Student: The target is nitrogen fixation protein NifX from a Nitrospinota bacterium: MRVAFATKDGVSVNDHFGWARDFLLYDVSADGTSKAGKITFDGGELDERGNDDKLSGKIDALAGCHIVYSEAIGGSAAARLTNRKILPMVARDERSITGILDMVKTALSGPTPPWLRKITQTSDPSRFDRFDEEDGD

The starting antibody Fv, numbered sequentially along each chain, is: VH: QVQLQQSGAELVRAGSSVKMSCKASGYTFTRHYMNWVKQRPGQGLEWIGYISPRRGYTSYNEKFKGKTTLTVDRSSSTAYMQLRSLTSEDAAVYFCARELNIPNIPIKNGFDSWGQGTTLTVSS VL: DIQMTQTTSSLSASLGDRVTISCRASQDVFLFLNWYQQKPDGTVKLLIYYADTLQSGVPSRFSGSGSGTDYSLTISNLEHEDIATYFCQQTIGSLITFGGGTKLEIK

Predicted structure:
Amino acid sequence: MRVAFATKDGVSVNDHFGWARDFLLYDVSADGTSKAGKITFDGGELDERGNDDKLSGKIDALAGCHIVYSEAIGGSAAARLTNRKILPMVARDERSITGILDMVKTALSGPTPPWLRKITQTSDPSRFDRFDEEDGD
Amino acid sequence: QVQLQQSGAELVRAGSSVKMSCKASGYTFTRHYMNWVKQRPGQGLEWIGYISPRRGYTSYNEKFKGKTTLTVDRSSSTAYMQLRSLTSEDAAVYFCARELNIPNIPIKNGFDSWGQGTTLTVSS
Amino acid sequence: DIQMTQTTSSLSASLGDRVTISCRASQDVFLFLNWYQQKPDGTVKLLIYYADTLQSGVPSRFSGSGSGTDYSLTISNLEHEDIATYFCQQTIGSLITFGGGTKLEIK
Repeated sequence: MRVAFATKDGVSVNDHFGWARDFLLYDVSADGTSKAGKITFDGGELDERGNDDKLSGKIDALAGCHIVYSEAIGGSAAARLTNRKILPMVARDERSITGILDMVKTALSGPTPPWLRKITQTSDPSRFDRFDEEDGD
Repeated sequence: QVQLQQSGAELVRAGSSVKMSCKASGYTFTRHYMNWVKQRPGQGLEWIGYISPRRGYTSYNEKFKGKTTLTVDRSSSTAYMQLRSLTSEDAAVYFCARELNIPNIPIKNGFDSWGQGTTLTVSS
Repeated sequence: DIQMTQTTSSLSASLGDRVTISCRASQDVFLFLNWYQQKPDGTVKLLIYYADTLQSGVPSRFSGSGSGTDYSLTISNLEHEDIATYFCQQTIGSLITFGGGTKLEIK
């Protein structure tokens, strides 16, 4: 799967999706992670003022990603990403790109809750065939 | 058994501050975000913000920035919310609510356990 | 900001009925949609998360459905304990918002 990170410094998820200039892309599987590239946008992204052309272009450029991580994201941008089958994620406790990649790799390596499968894919049910009550804490 | 026990009802003068508590038990306090929700009489639910007990990170609904401070005490498994510069608009029931923890991907989840609520009354 | 609308503010039904409560988002929330029950004494309980996943300990007569901007909570075989106000909630993006609530009364 491919994961994009809104980042100011290349190591942390520390940028708002709408304002972010740089996105680092990684490919992740149960076997490992690899850098897939970088996407850069012109500074002064104007989505907060209703410039849909610039936001639409950013979302189009992220096509092919399964997940996009940012420090924050507005509801309109998040909805547009989900319409493209891109899950908009907000980094909270874990904010390092390598830490998040480890979490994603671990999730891909083992059984995951059925609701996670609904969020991250639409077609292959075989790995997640029942709900686990242990998630009730 | 997961429980969130909130502090008792408060009657406080306008212009002052109040700090209410939410004591957690029956689970690992640092593994779940703690959210806070406001409900004015006869009205719906309004999200205030969250705090990470593990890291101390907070995020607030913009409407509540400057009004609210969220903190935790890990040693007592207790979350706190302070409201300042109280007005009649702050009179409400305030809930703490534990966020469901889904391992391995940090996402915003439903609130799977709620405190009983703390009623705040503001006098003039 | 995403507004969550529950157009029915109250509704009345009989024991044993099947009731559907609707929730509409101002924008697509892609299954990041939860349902809560608030009893008359003020206690709040999670019923459904991720649009259709039943929370542990919640009776199977509760179910959730929907996608995009339109979501529903269905209660089959109504019981007296179902007297409550029901809220939807979206959790996509940075700001969490709730619907205005639907108060269910039983005749």

Tutor: Every structure and binding effect here is a model's best guess, computed rather than measured.

Student: The first step makes VH Y50F, R98K and N104I, plus VL Y50R. Is it predicted to at least match the start?

Tutor: No, it falls far short, with no reliable pose. Originally VH Y50 rests on target R92, VH N104 on target T106, and VL Y50 on target W115; VH R98 has no stable contact. Replacing an aromatic ring with a charge beside W115 might hurt, but no change is isolated. The start remains our template, the best design so far.

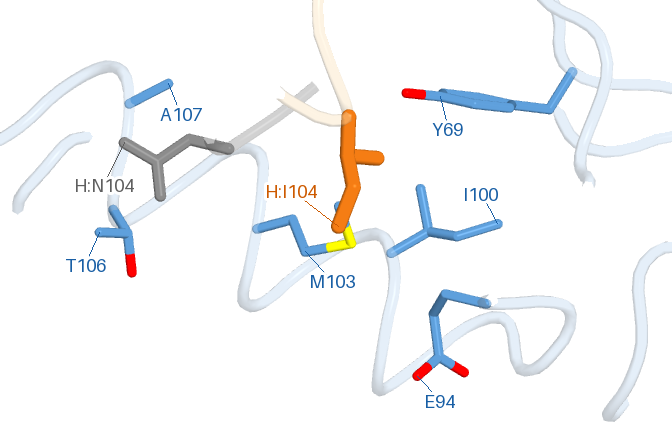
VH N104I, overlaid on the earlier pose near target M103 and T106, with old side chains gray, new ones orange and target residues blue. Here and below, any dashes link polar atoms that lie close in one sampled model; the text counts only contacts that most of the models share.

Student: What do VH Y33W and I102V do to affinity?

Tutor: They lower predicted affinity sharply. In CDR-H1, Y33 lies against target R92 and D93 and hydrogen-bonds to the latter's backbone, while VH I102 makes no lasting contact. The variant has no dependable pose; perhaps tryptophan is too bulky.

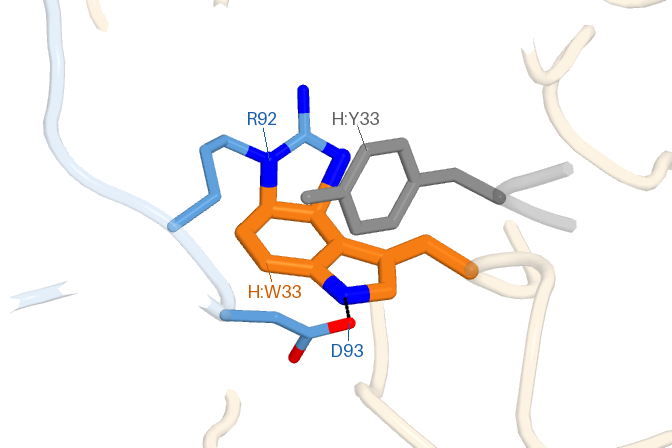
VH Y33W beside target R92 and D93.

Student: What would you anticipate from VH Y33H, E99D, N104E and P106M?

Tutor: A steep predicted decline, with placement uncertain. In CDR-H3, E99 forms a salt bridge with target R92, and P106 sits against target Y69 and M103. The shorter aspartate may not reach R92, though all four changes disturb contacting residues.

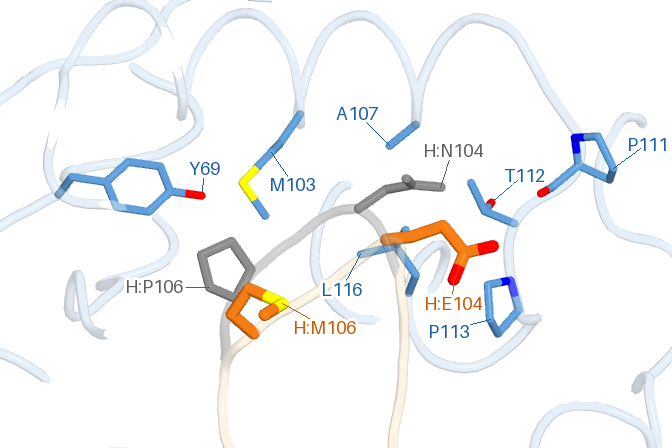
VH P106M and N104E, overlaid on the earlier pose near target Y69, M103 and A107.

Student: Does VH Y33E with R55F hold up against the template?

Tutor: No, it is predicted to be far worse and finds no convincing pose. Both original residues hydrogen-bond to the backbone of target D93. Adding an acid near that aspartate while removing a positive charge from CDR-H2 is plausibly unfavorable.

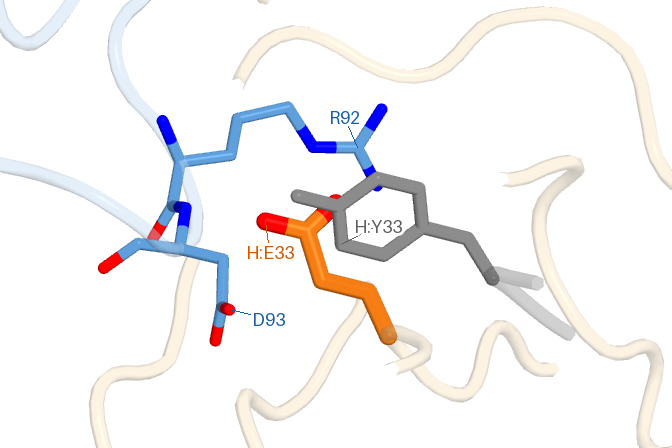
VH Y33E beside target R92 and D93.

Student: How do VH S52H and K108T affect affinity?

Tutor: Modelled affinity drops heavily. S52, in CDR-H2, hydrogen-bonds to target D93, whereas VH K108 only grazes target R92. A ring may not fit where serine does, but there is no trustworthy pose to check.

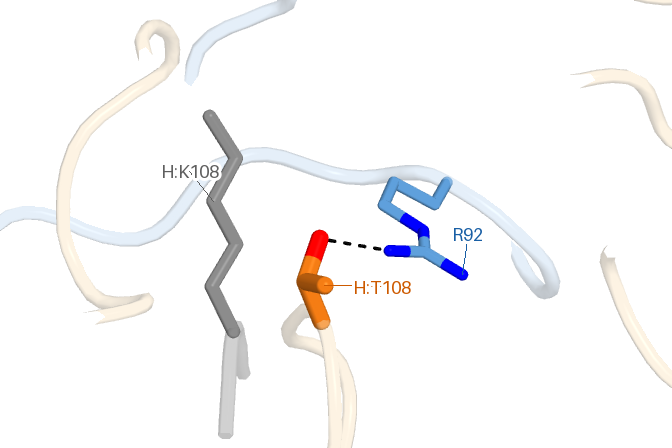
VH K108T near target R92.

Student: What should I expect from VH S52N and D112S with VL I92M?

Tutor: A large predicted decline, with no settled pose. VH D112 has no regular contact, and VL I92, in CDR-L3, leans on target P88. Even asparagine might spoil serine's bond to target D93, although the accompanying changes cloud that inference.

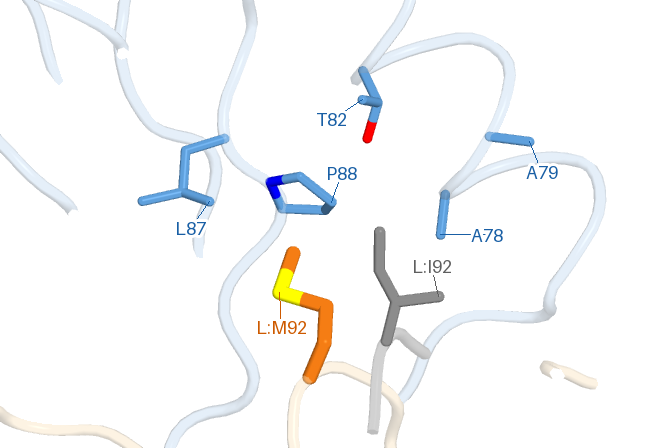
VL I92M near target L87 and P88.

Student: Do VH P103L, P106S and I107P clear the template's bar?

Tutor: Yes, they are predicted to surpass it, and become part of the template. The pose shifts. VH 106 moves from target Y69 and M103 to W115. Proline at VH 107 keeps target M89 and W115 and adds L87, giving up a backbone hydrogen bond to R92. VH I105 now meets target M103 and V104, while VH 103 still lacks steady contact. The reshaped CDR-H3 may fit this hydrophobic patch better.

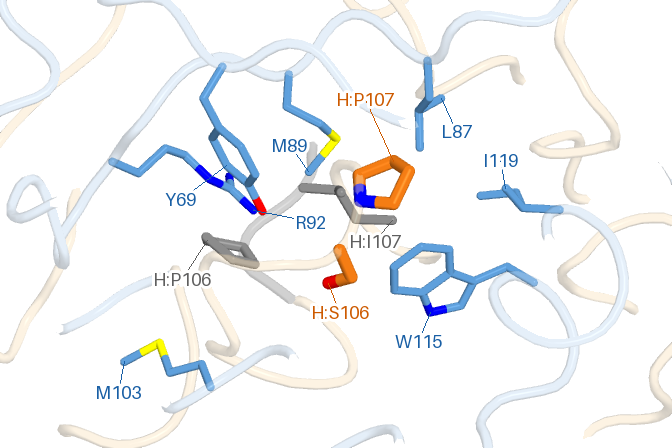
VH I107P and P106S near target L87, M89 and W115.

Student: What happens to affinity with VH E99W and P107T?

Tutor: The prediction falls a long way, leaving no credible pose. Tryptophan cannot keep the salt bridge to target R92, and threonine puts a polar group where proline touched target L87, M89 and W115. Either could be responsible.

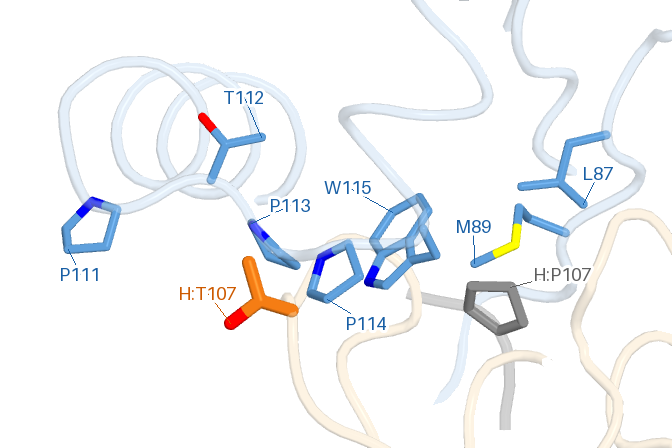
VH P107T, overlaid on the earlier pose near target L87, M89 and W115.

Student: What would come of VH R54E with VL D28A and F32L?

Tutor: Essentially no change in predicted binding, so the template stays. VH 54 only brushes target D93 with either charge. In CDR-L1, alanine keeps target T82 but loses the salt bridge to K85, and leucine keeps target L87 but loses W115. Those contacts may be dispensable, or offset by new ones, including VH Y33 bonding to target D93.

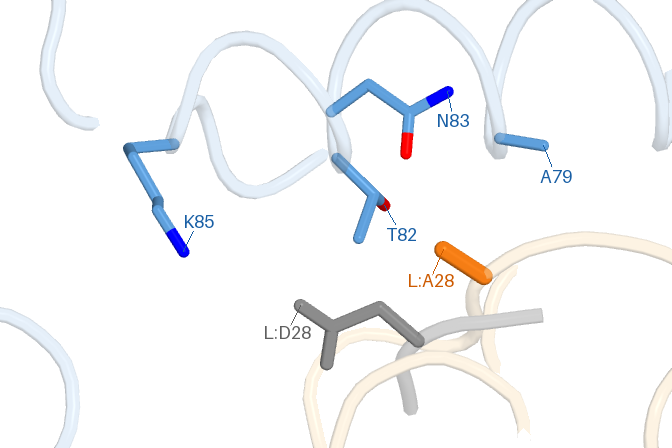
VL D28A near target T82 and K85.

Student: Is a variant with VH Y33H, E99W and K108Q at least as good?

Tutor: No, it is modelled as much worse and cannot be placed reliably. All three original residues now touch target R92, so the changes probably disrupt its cradle, including the salt bridge.

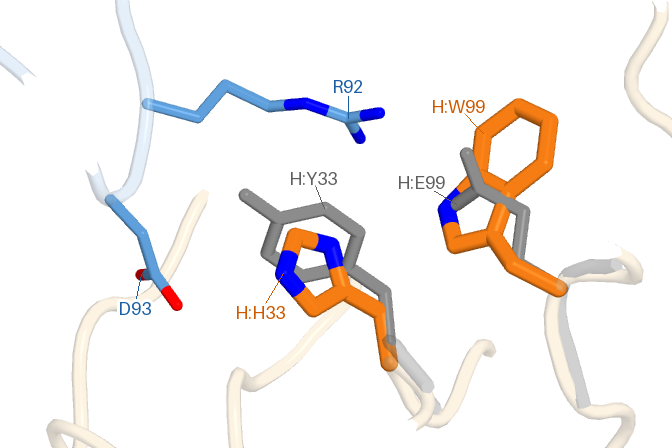
VH Y33H and E99W, overlaid on the earlier pose beside target R92 and D93.

Student: Where do VH R55D and N104Y take affinity?

Tutor: Far down in the prediction, without a clear pose. VH R55 lies against target D93, which could repel an aspartate. VH N104 only skims target M103, so its contacts explain little.

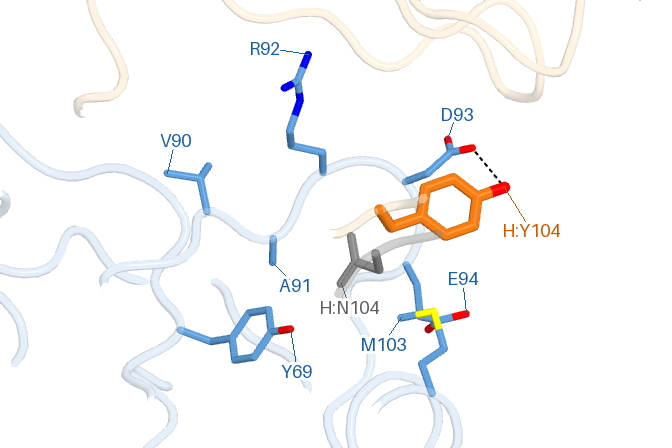
VH N104Y near target D93, E94 and M103.

Student: What do you anticipate for VH I105P with VL F30S and S94P?

Tutor: About the same predicted binding, so none is kept. VH P105 retains the backbone hydrogen bond to target Y69 and contact with M103 and V104, but loses W115. VL 30 gives up target K85, L87 and I119 and just grazes T82, suggesting its ring is expendable. VL 94 stays marginal, near target I73.

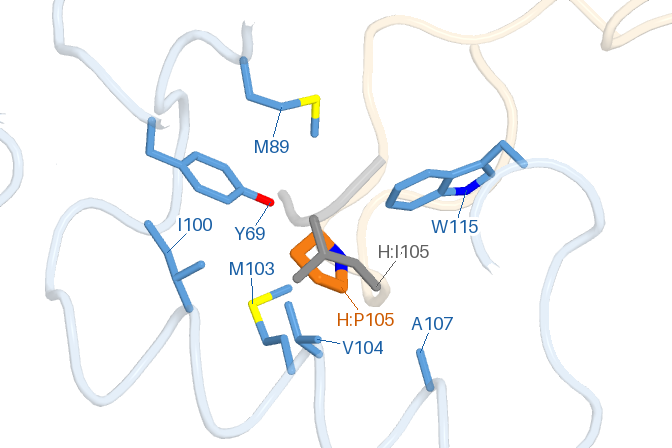
VH I105P near target Y69, M103 and V104.

Student: Does VH Y33R with VL Y50F and T53Y measure up?

Tutor: No, it is predicted to fall well short, with no firm pose. Arginine at VH 33 could repel target R92. In CDR-L2, Y50 covers target P114 and W115 and hydrogen-bonds to W115, which phenylalanine's side chain cannot do. VL T53 hardly reaches target P114.

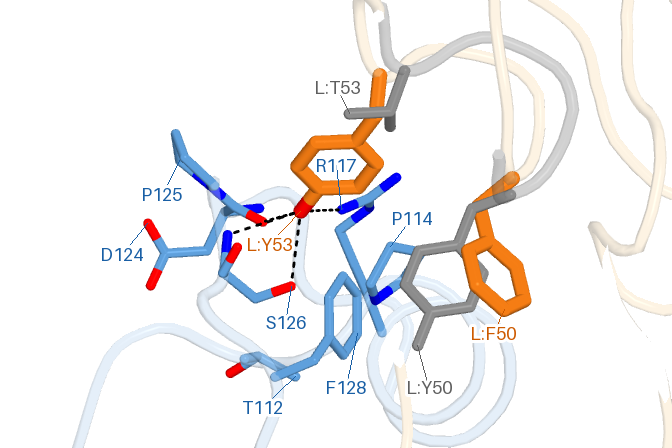
VL Y50F and T53Y near target P114 and R117.

Student: How does affinity respond to VH Y33I and I105P with VL T53E and I92L?

Tutor: Predicted affinity rises, and all four enter the template. VL E53 gains a salt bridge to target K118, and VL 92 moves from target L87 to A78 and A79. VH P105 keeps its bond to target Y69, trading W115 for A107. VH I33 keeps target R92 but releases D93, so tyrosine's hydrogen bond is evidently not essential. VH R54 and R55 now pair with target E94. Better charge matching may help, but no single change can take the credit.

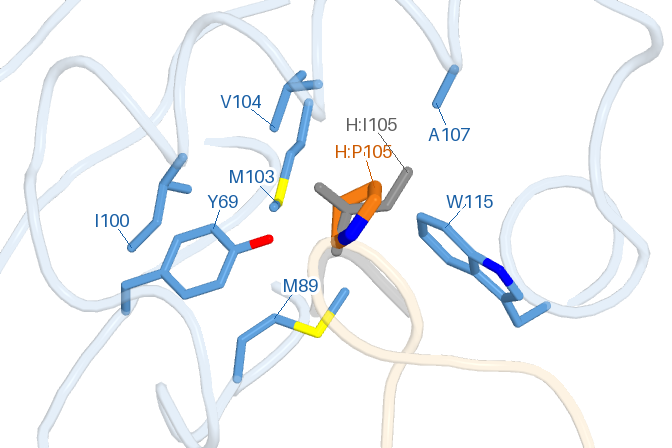
VH I105P near target Y69, M103, V104 and A107.

Student: What would you expect of VL F30G and L31F?

Tutor: A predicted improvement, and both are kept. Position 30 surrenders target A79 and N83 and scarcely touches T82. Position 31, previously only on target K118, now also covers L87 and W115. Moving the ring along CDR-L1 seems to aim it at a more hydrophobic surface.

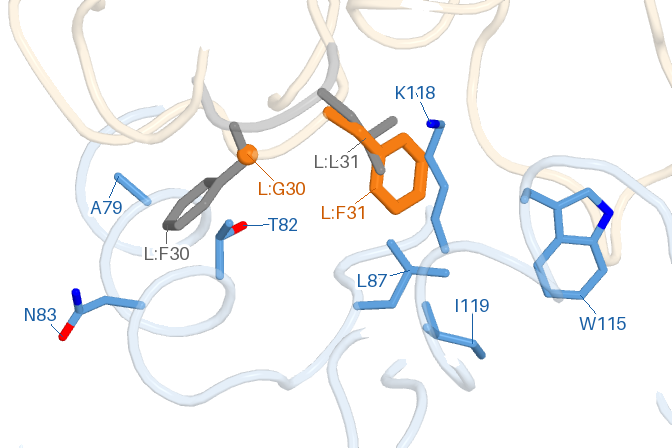
VL L31F and F30G near target T82, L87, W115 and K118.

Student: Which design is best overall?

Tutor: That one, with a confident pose and far better predicted binding than the start: VH: QVQLQQSGAELVRAGSSVKMSCKASGYTFTRHIMNWVKQRPGQGLEWIGYISPRRGYTSYNEKFKGKTTLTVDRSSSTAYMQLRSLTSEDAAVYFCARELNILNPSPKNGFDSWGQGTTLTVSS VL: DIQMTQTTSSLSASLGDRVTISCRASQDVGFFLNWYQQKPDGTVKLLIYYADELQSGVPSRFSGSGSGTDYSLTISNLEHEDIATYFCQQTLGSLITFGGGTKLEIK

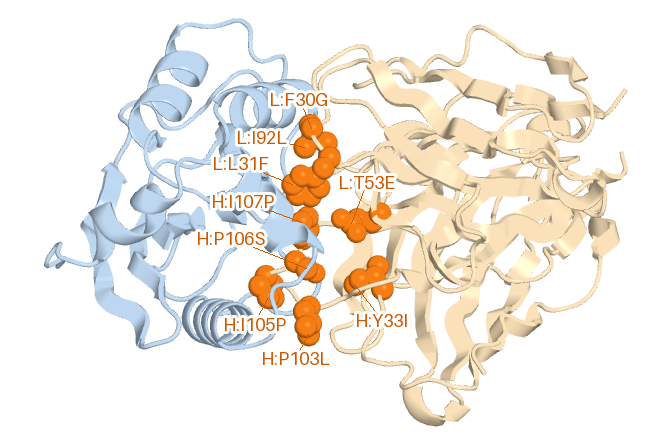
The final complex, target pale blue and binder pale orange, with side chains that differ from the start as orange spheres.

Student: So what does this target want?

Tutor: The predictions favor compact nonpolar residues, here VH P105 and P107, over target M89, M103, V104 and W115, with aromatic VL F31 and Y50 also meeting W115. They favor complementary charges: VH E99 for target R92, VH R54 and R55 for target D93 and E94, and VL D52 and E53 for target K118. Small, polar VH S52 bonds to target D93, and isoleucine or tyrosine suits VH 33.

They argue against losing VH E99 or R55, enlarging VH S52, replacing VL Y50, or putting charge, histidine or tryptophan at VH 33. Those warnings are tentative, since each comes from changes made in combination.